The target is a heavy metal-binding domain-containing protein from Pseudomonadota, or possibly one domain of it, and the binder is a 125-residue nanobody.

Target sequence: MNIITADTLPNNMRIKEIHGIIETTYPIEISKKGFIRGLVERNKNEHQEAYDNFVNSAKELGNGNTIYGVKISTAIGSFSNGTYLYITYYGTIATTEIIE

Starting nanobody: QVQLVESGGGSVQAGGSLRLSCAASGKIPDNYIVGWFRQAPGKEREGVAALIVRIGETYYADSVKGRFTVSLDNAKNTVYLQMNSLKPEDTALYYCAATRFSLSAGLNPSKYYYWGQGTQVTVSA

Predicted starting complex, target first:
């Protein structure tokens, strides 16, 4: 699975077929019951988990070999059971080929 | 792979209640959203209710708010839809579905990857 943040492919690749947008949202708990302790309790594995979740969703679909134009968006959600950081990955899933 | 089996459908008079169950073949991963969908004859499949597993937040179609409740029993790997104050308009084939959570999934059936076979609910006047 090729994962590319650029909006265009490298010169040695071309798009055979675009399959559409792929998007996942990974909620990370940053506090409970209104007290903010998330910055101390968070670790770097949560960002890797969000990324891995995105890649795995593309593998589950199984309709492409490349995701390009990948973007990351974050938002804070406050609910009765806690405060959450939403990490959204999105991009275009496609089938690409190498040009020699 | 996630297998989903619905049960609890049947016939009931208007104003009655039913509880639908959706048994999963294993633990539903906490990065998933689970939902209930329905399709009446000659109509498109529509979202009814959904639950974000990791955080427990729920969504409802406007037509069922206050009457239906979606819940998840992690110990039994079972999603429930409690349907109260049923109306003839609720008559449909009800489906359970699950997919990895995204903000765009919600009540949109095209975003769900795993589906059950459905259970019929019939509400007579």

The target site spans strand residues E23 to E29, Y84, Y86 and T88, the F79 to N81 loop, and a helical face from E49 to L61. Numbering is sequential along each chain, with no antibody scheme. All structures are predicted, and binding outcomes are computed from them rather than measured. Each trial is compared with the template, the best design so far.

## Trial 1: CDR3

Is F101D/S102D predicted to be good or bad for binding? Very bad. In the template, binder F101 rests on target T25 and P27, with a backbone hydrogen bond to T25, while binder S102 lies against target E23 and T24. The variant finds no reliable pose, perhaps because it sheds a ring and brings two negative charges near E23.

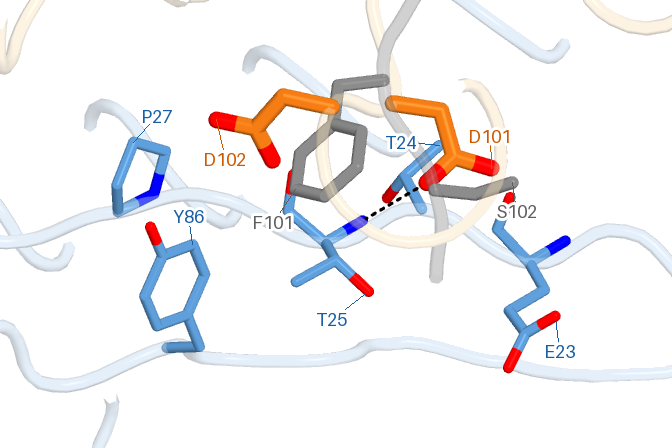
F101D/S102D near target E23, T24, T25 and P27, with old side chains gray, new ones orange and target residues blue. Throughout, dashed lines are the polar contacts of just the one model drawn; the text counts only contacts that most of the models share.

## Trial 2: CDR2 and CDR3

Does E57I/G106L raise, lower or preserve predicted binding? It raises it greatly and becomes the template. Binder E57 packs against target F79 alone, whereas I57 also reaches Y84, and a hydrophobic side chain plausibly suits these rings better. Binder I52 and F101 gain contact with target Y86. Position 106 makes no lasting contact either way, though its contribution cannot be excluded.

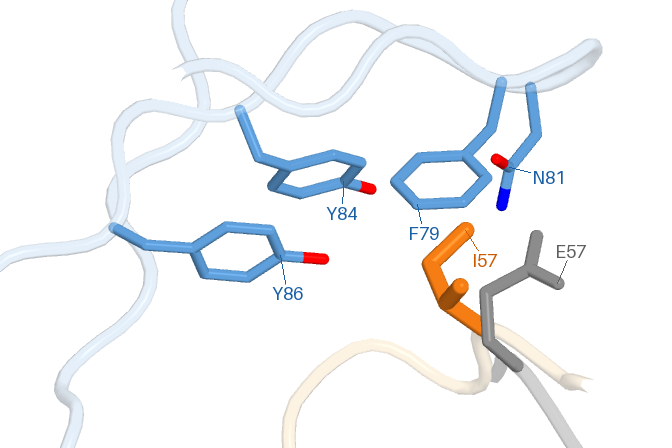
E57I beside target F79, Y84 and Y86.

## Trial 3: CDR3

Would the S102D variant be expected to bind more weakly or more strongly? Much more weakly, most likely. The serine sits against target E23 and T24, and this substitution alone leaves the pose uncertain. Aspartate may be too bulky here, and E23 may repel it.

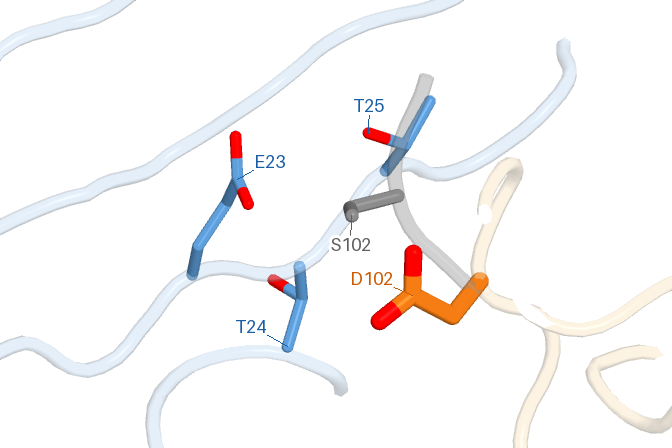
S102D beside target E23, T24 and T25.

## Trial 4: CDR2 and CDR3

Does I55N/F101I gain or lose predicted affinity? It loses a great deal. Binder I55 covers target P27 and Y84, and binder F101 covers target T25, P27 and Y86. No dependable pose remains. Both substitutions remove nonpolar surface around P27, so either could be responsible.

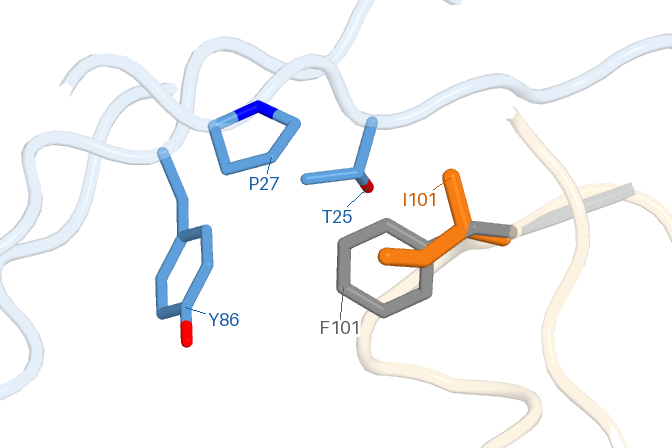
F101I, laid onto the template's pose, near target T25, P27 and Y86.

## Trial 5: CDR2 and CDR3

Is I52V/F101I good or bad for modelled binding? Very bad. Binder I52 and F101 both lean on target Y86, and with both shortened the nanobody cannot be placed with confidence. Thinner packing is a plausible cause, but neither substitution is tested alone.

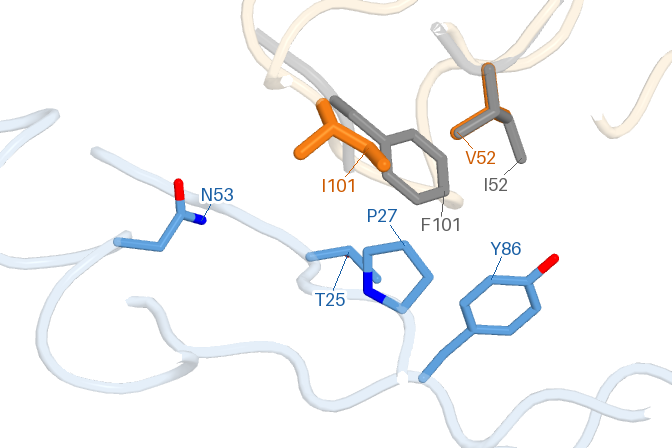
I52V/F101I, laid onto the template's pose, near target T25, P27 and Y86.

## Trial 6: CDR2 and CDR3

Is I57L/F101M predicted to raise, lower or preserve binding? It lowers it sharply. Binder I57 fits against target F79 and Y84, and F101 against target T25, P27 and Y86. Both replacements are hydrophobic, yet no convincing pose emerges, suggesting that shape matters at one or both positions.

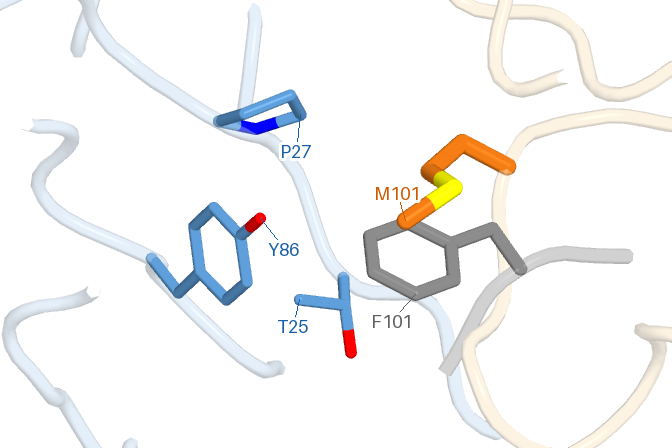
F101M near target T25, P27 and Y86.

## Trial 7: CDR2

Should I57F bind more weakly or more strongly than the template? Far more weakly, by prediction, and without a reliable pose. A ring might seem a natural partner for target F79 and Y84, but the space that holds isoleucine may be too tight for it.

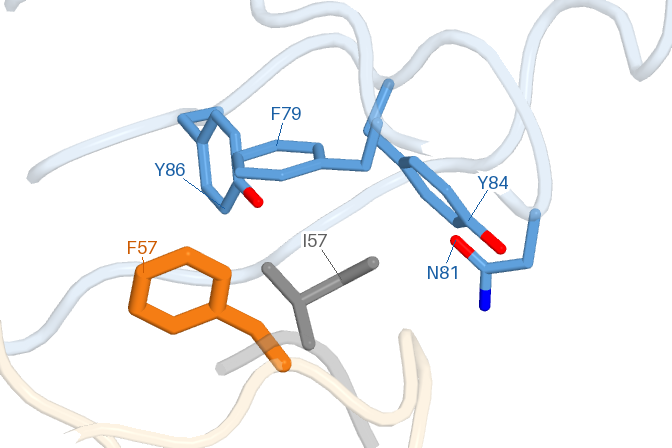
I57F beside target F79, Y84 and Y86.

## Trial 8: CDR3

Is F101V/L103K expected to gain or lose affinity? It loses heavily. Binder F101 and L103 each pack against target T25 and Y86 and hydrogen-bond to T25 through their backbones. The variant has no trustworthy pose. Valine offers less surface and lysine may bury a charge, though their effects cannot be separated.

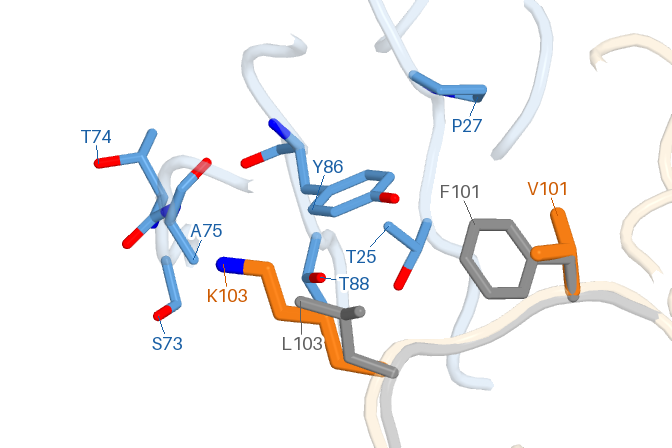
F101V/L103K, laid onto the template's pose, near target T25, P27 and Y86.

## Trial 9: CDR3

Is L103F good or bad for predicted binding? Very bad. Phenylalanine still touches target T25 and Y86, but the leucine's backbone hydrogen bond to T25 disappears, as does binder I52's contact with Y86. The larger side chain may push the loop off the strand, a cost that new contacts elsewhere do not offset.

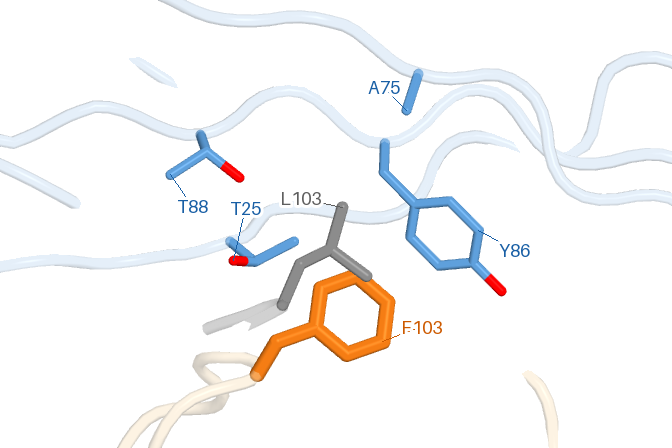
L103F near target T25, Y86 and T88.

## Trial 10: CDR1 and CDR3

Does N31D/F101T raise, lower or preserve computed binding? It lowers it. Binder N31 only grazes target N53 and S57, while D31 packs against N53. Binder T101 keeps the backbone bond to target T25 but loses the ring's packing on T25, P27 and Y86. That loss is a likely cause, although the aspartate may contribute.

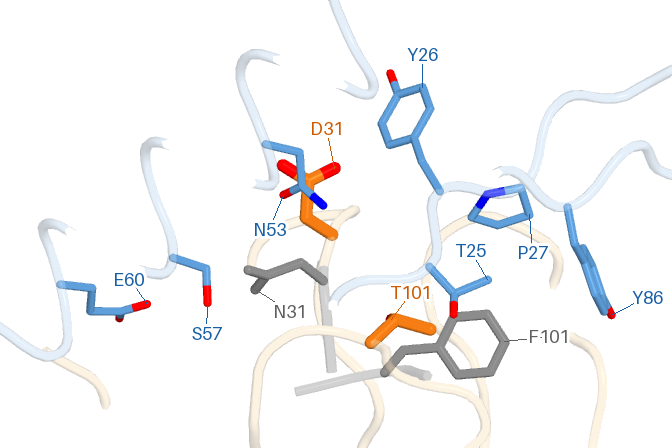
N31D/F101T near target T25, P27, N53 and Y86.

## Trial 11: CDR3

Would R100G/S104I be predicted to bind more weakly or more strongly? Much more weakly. Glycine gives up the arginine's packing on target S57 and its salt bridge to target E60. Binder I104 touches target E23 but cannot make the serine's hydrogen bond. Either loss could matter, as could a floppier loop.

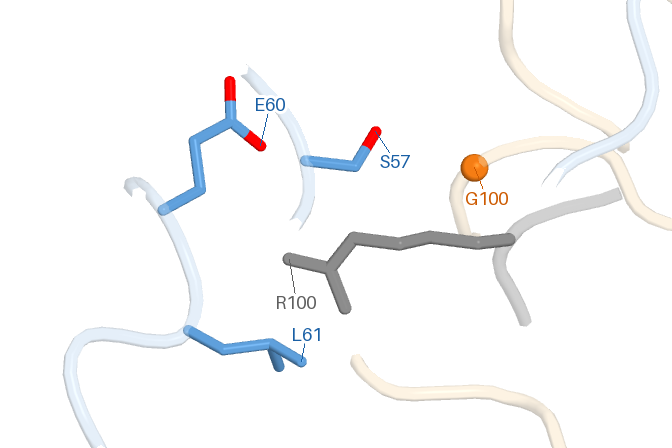
R100G beside target S57, E60 and L61.

## Trial 12: CDR2 and CDR3

Does I55Y/R100Y gain or lose modelled affinity? It gains, and is the new template. Binder Y55 keeps the isoleucine's contacts with target P27 and Y84, adds I28 and E29, and makes a backbone hydrogen bond to target N81. Binder Y100 gives up the salt bridge to target E60 and rests on S57 and L61. Broader packing probably helps, with the credit belonging to the pair.

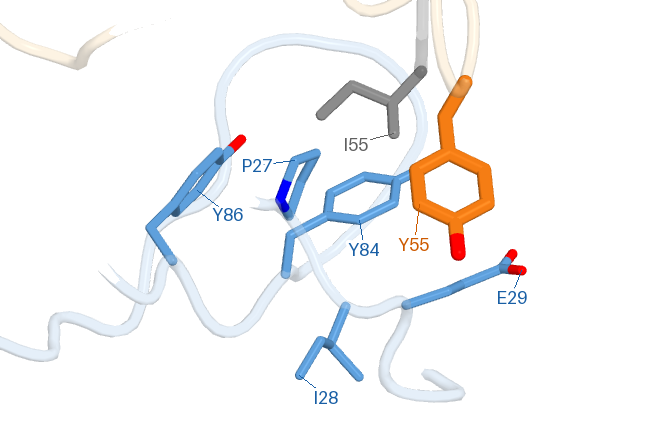
I55Y beside target P27, I28, E29 and Y84.

## Trial 13: CDR3

Is S102I expected to be good or bad for binding? Very bad. Isoleucine touches target E23 and T24 just as serine does, but binder S104 loses its hydrogen bond to E23, and binder R54 its bond to target P27's backbone. Together with S102D, this suggests the position has little room.

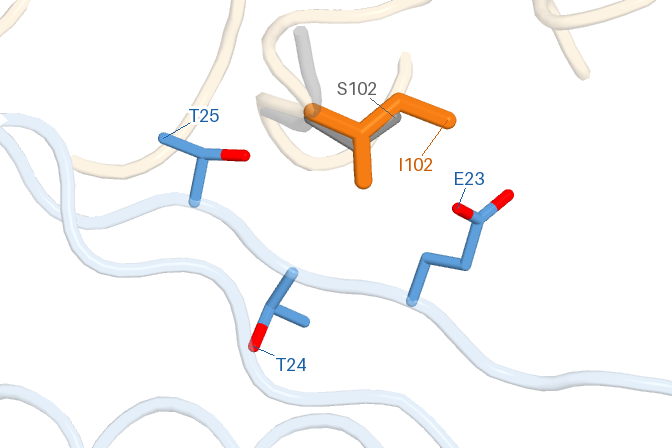
S102I beside target E23, T24 and T25.

## Trial 14: CDR2 and CDR3

Does R54Q/S102I raise, lower or preserve predicted binding? It lowers it greatly. Binder Q54 retains the arginine's contacts with target Y26 and its packing on P27, but loses the bond to P27's backbone and a salt bridge to target E49. Binder S104 again lets go of target E23. S102I alone is already costly, so the glutamine's effect is unclear.

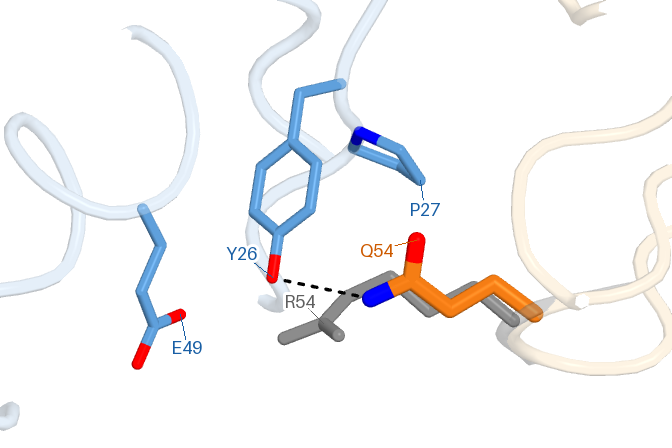
R54Q near target Y26, P27 and E49.

## Trial 15: CDR1

Would N31F be expected to bind more weakly or more strongly? More weakly, most likely. In this template, binder N31 hydrogen-bonds to target N53 and S57, whereas phenylalanine only packs against N53. A large nonpolar ring may sit poorly on this polar patch.

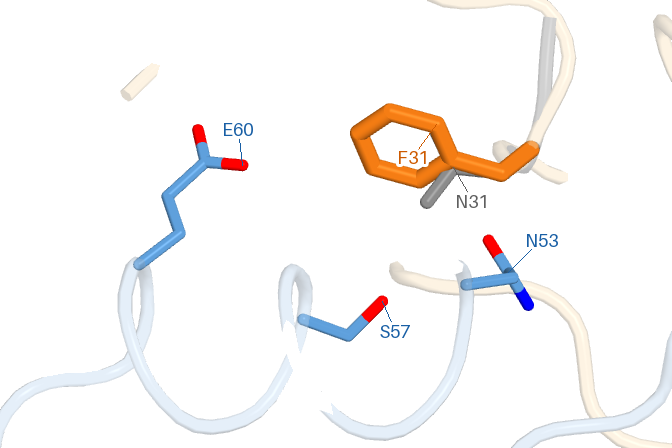
N31F beside target N53, S57 and E60.

## Trial 16: CDR1

Is N31S predicted to gain or lose affinity? It gains, and takes over as the template. Serine also forfeits the hydrogen bonds to target N53 and S57, only brushing N53, while binder Y114 picks up a bond to target E60. The local contacts do not explain the gain; a smaller residue may let the loops settle better.

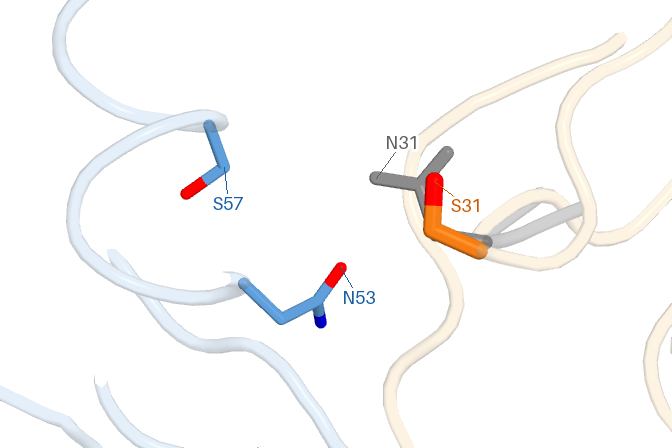
N31S beside target N53 and S57.

## Trial 17: CDR2

Is R54F/Y55R good or bad for modelled binding? Very bad. Binder R54 hydrogen-bonds to target Y26 and the backbone of P27, and binder Y55 spreads over target P27, I28, E29 and Y84. With ring and charge exchanged, the pose becomes unreliable. Phenylalanine cannot make those side-chain bonds, and arginine may replace the tyrosine's flat surface poorly.

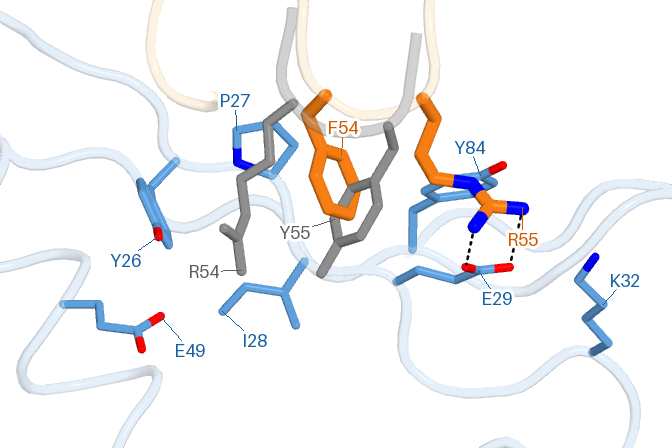
R54F/Y55R near target Y26, P27, E29 and Y84.

## Trial 18: CDR3

Does Y114G raise, lower or preserve predicted binding? It roughly preserves it, and the template stays. The tyrosine's hydrogen bond to target E60 vanishes, while binder I57 gains contact with target Y86. That bond appears to contribute little.

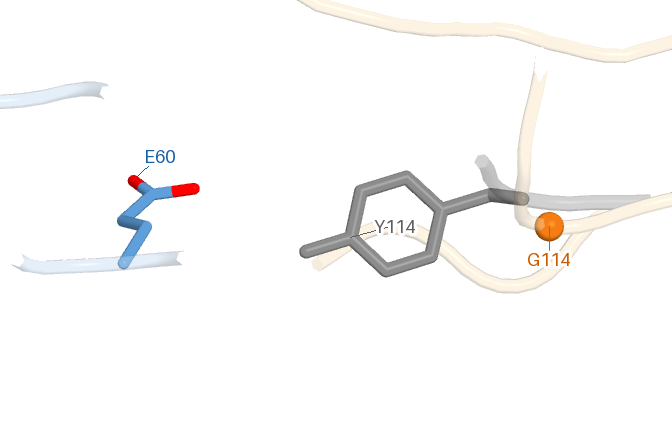
Y114G beside target E60.

## What the predictions favor

The best design comes from trial 16 and carries N31S/I55Y/E57I/R100Y/G106L. It has a confidently modelled interface and is predicted to bind far better than the starting nanobody.

Final nanobody: QVQLVESGGGSVQAGGSLRLSCAASGKIPDSYIVGWFRQAPGKEREGVAALIVRYGITYYADSVKGRFTVSLDNAKNTVYLQMNSLKPEDTALYYCAATYFSLSALLNPSKYYYWGQGTQVTVSA

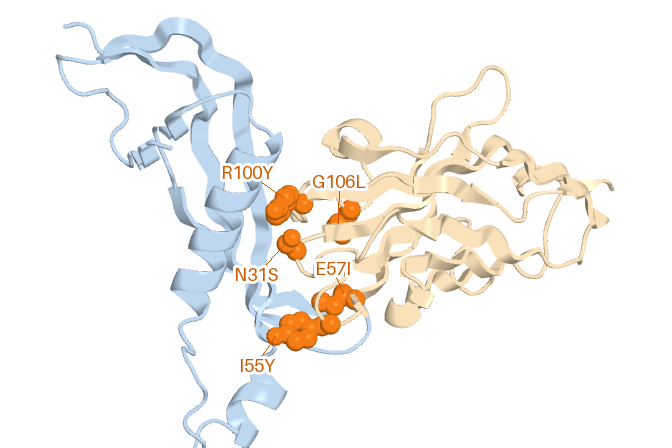
The final complex, with the target pale blue, the binder pale orange and side chains that differ from the start as orange spheres.

The predictions favor a CDR3 that hugs the target's strand, with backbone hydrogen bonds from binder positions 101 and 103 to target T25. They prefer phenylalanine at 101, although it is never changed alone, and leucine at 103, both against target Y86. Near target E23, they favor a small serine at binder 102 and retain a hydrogen-bonding one at 104.

In CDR2, the favored combination is arginine at 54 bonding to target Y26 and P27, tyrosine at 55 covering target P27 to E29 and Y84, and isoleucine at 57 against target F79 and Y84. Toward the helical face, it is tyrosine at binder 100 and a small residue at 31, while Y114 seems dispensable.

The predictions argue against aspartate or extra bulk at binder 102, phenylalanine at 31, 57 or 103, and combinations that strip the ring from 101.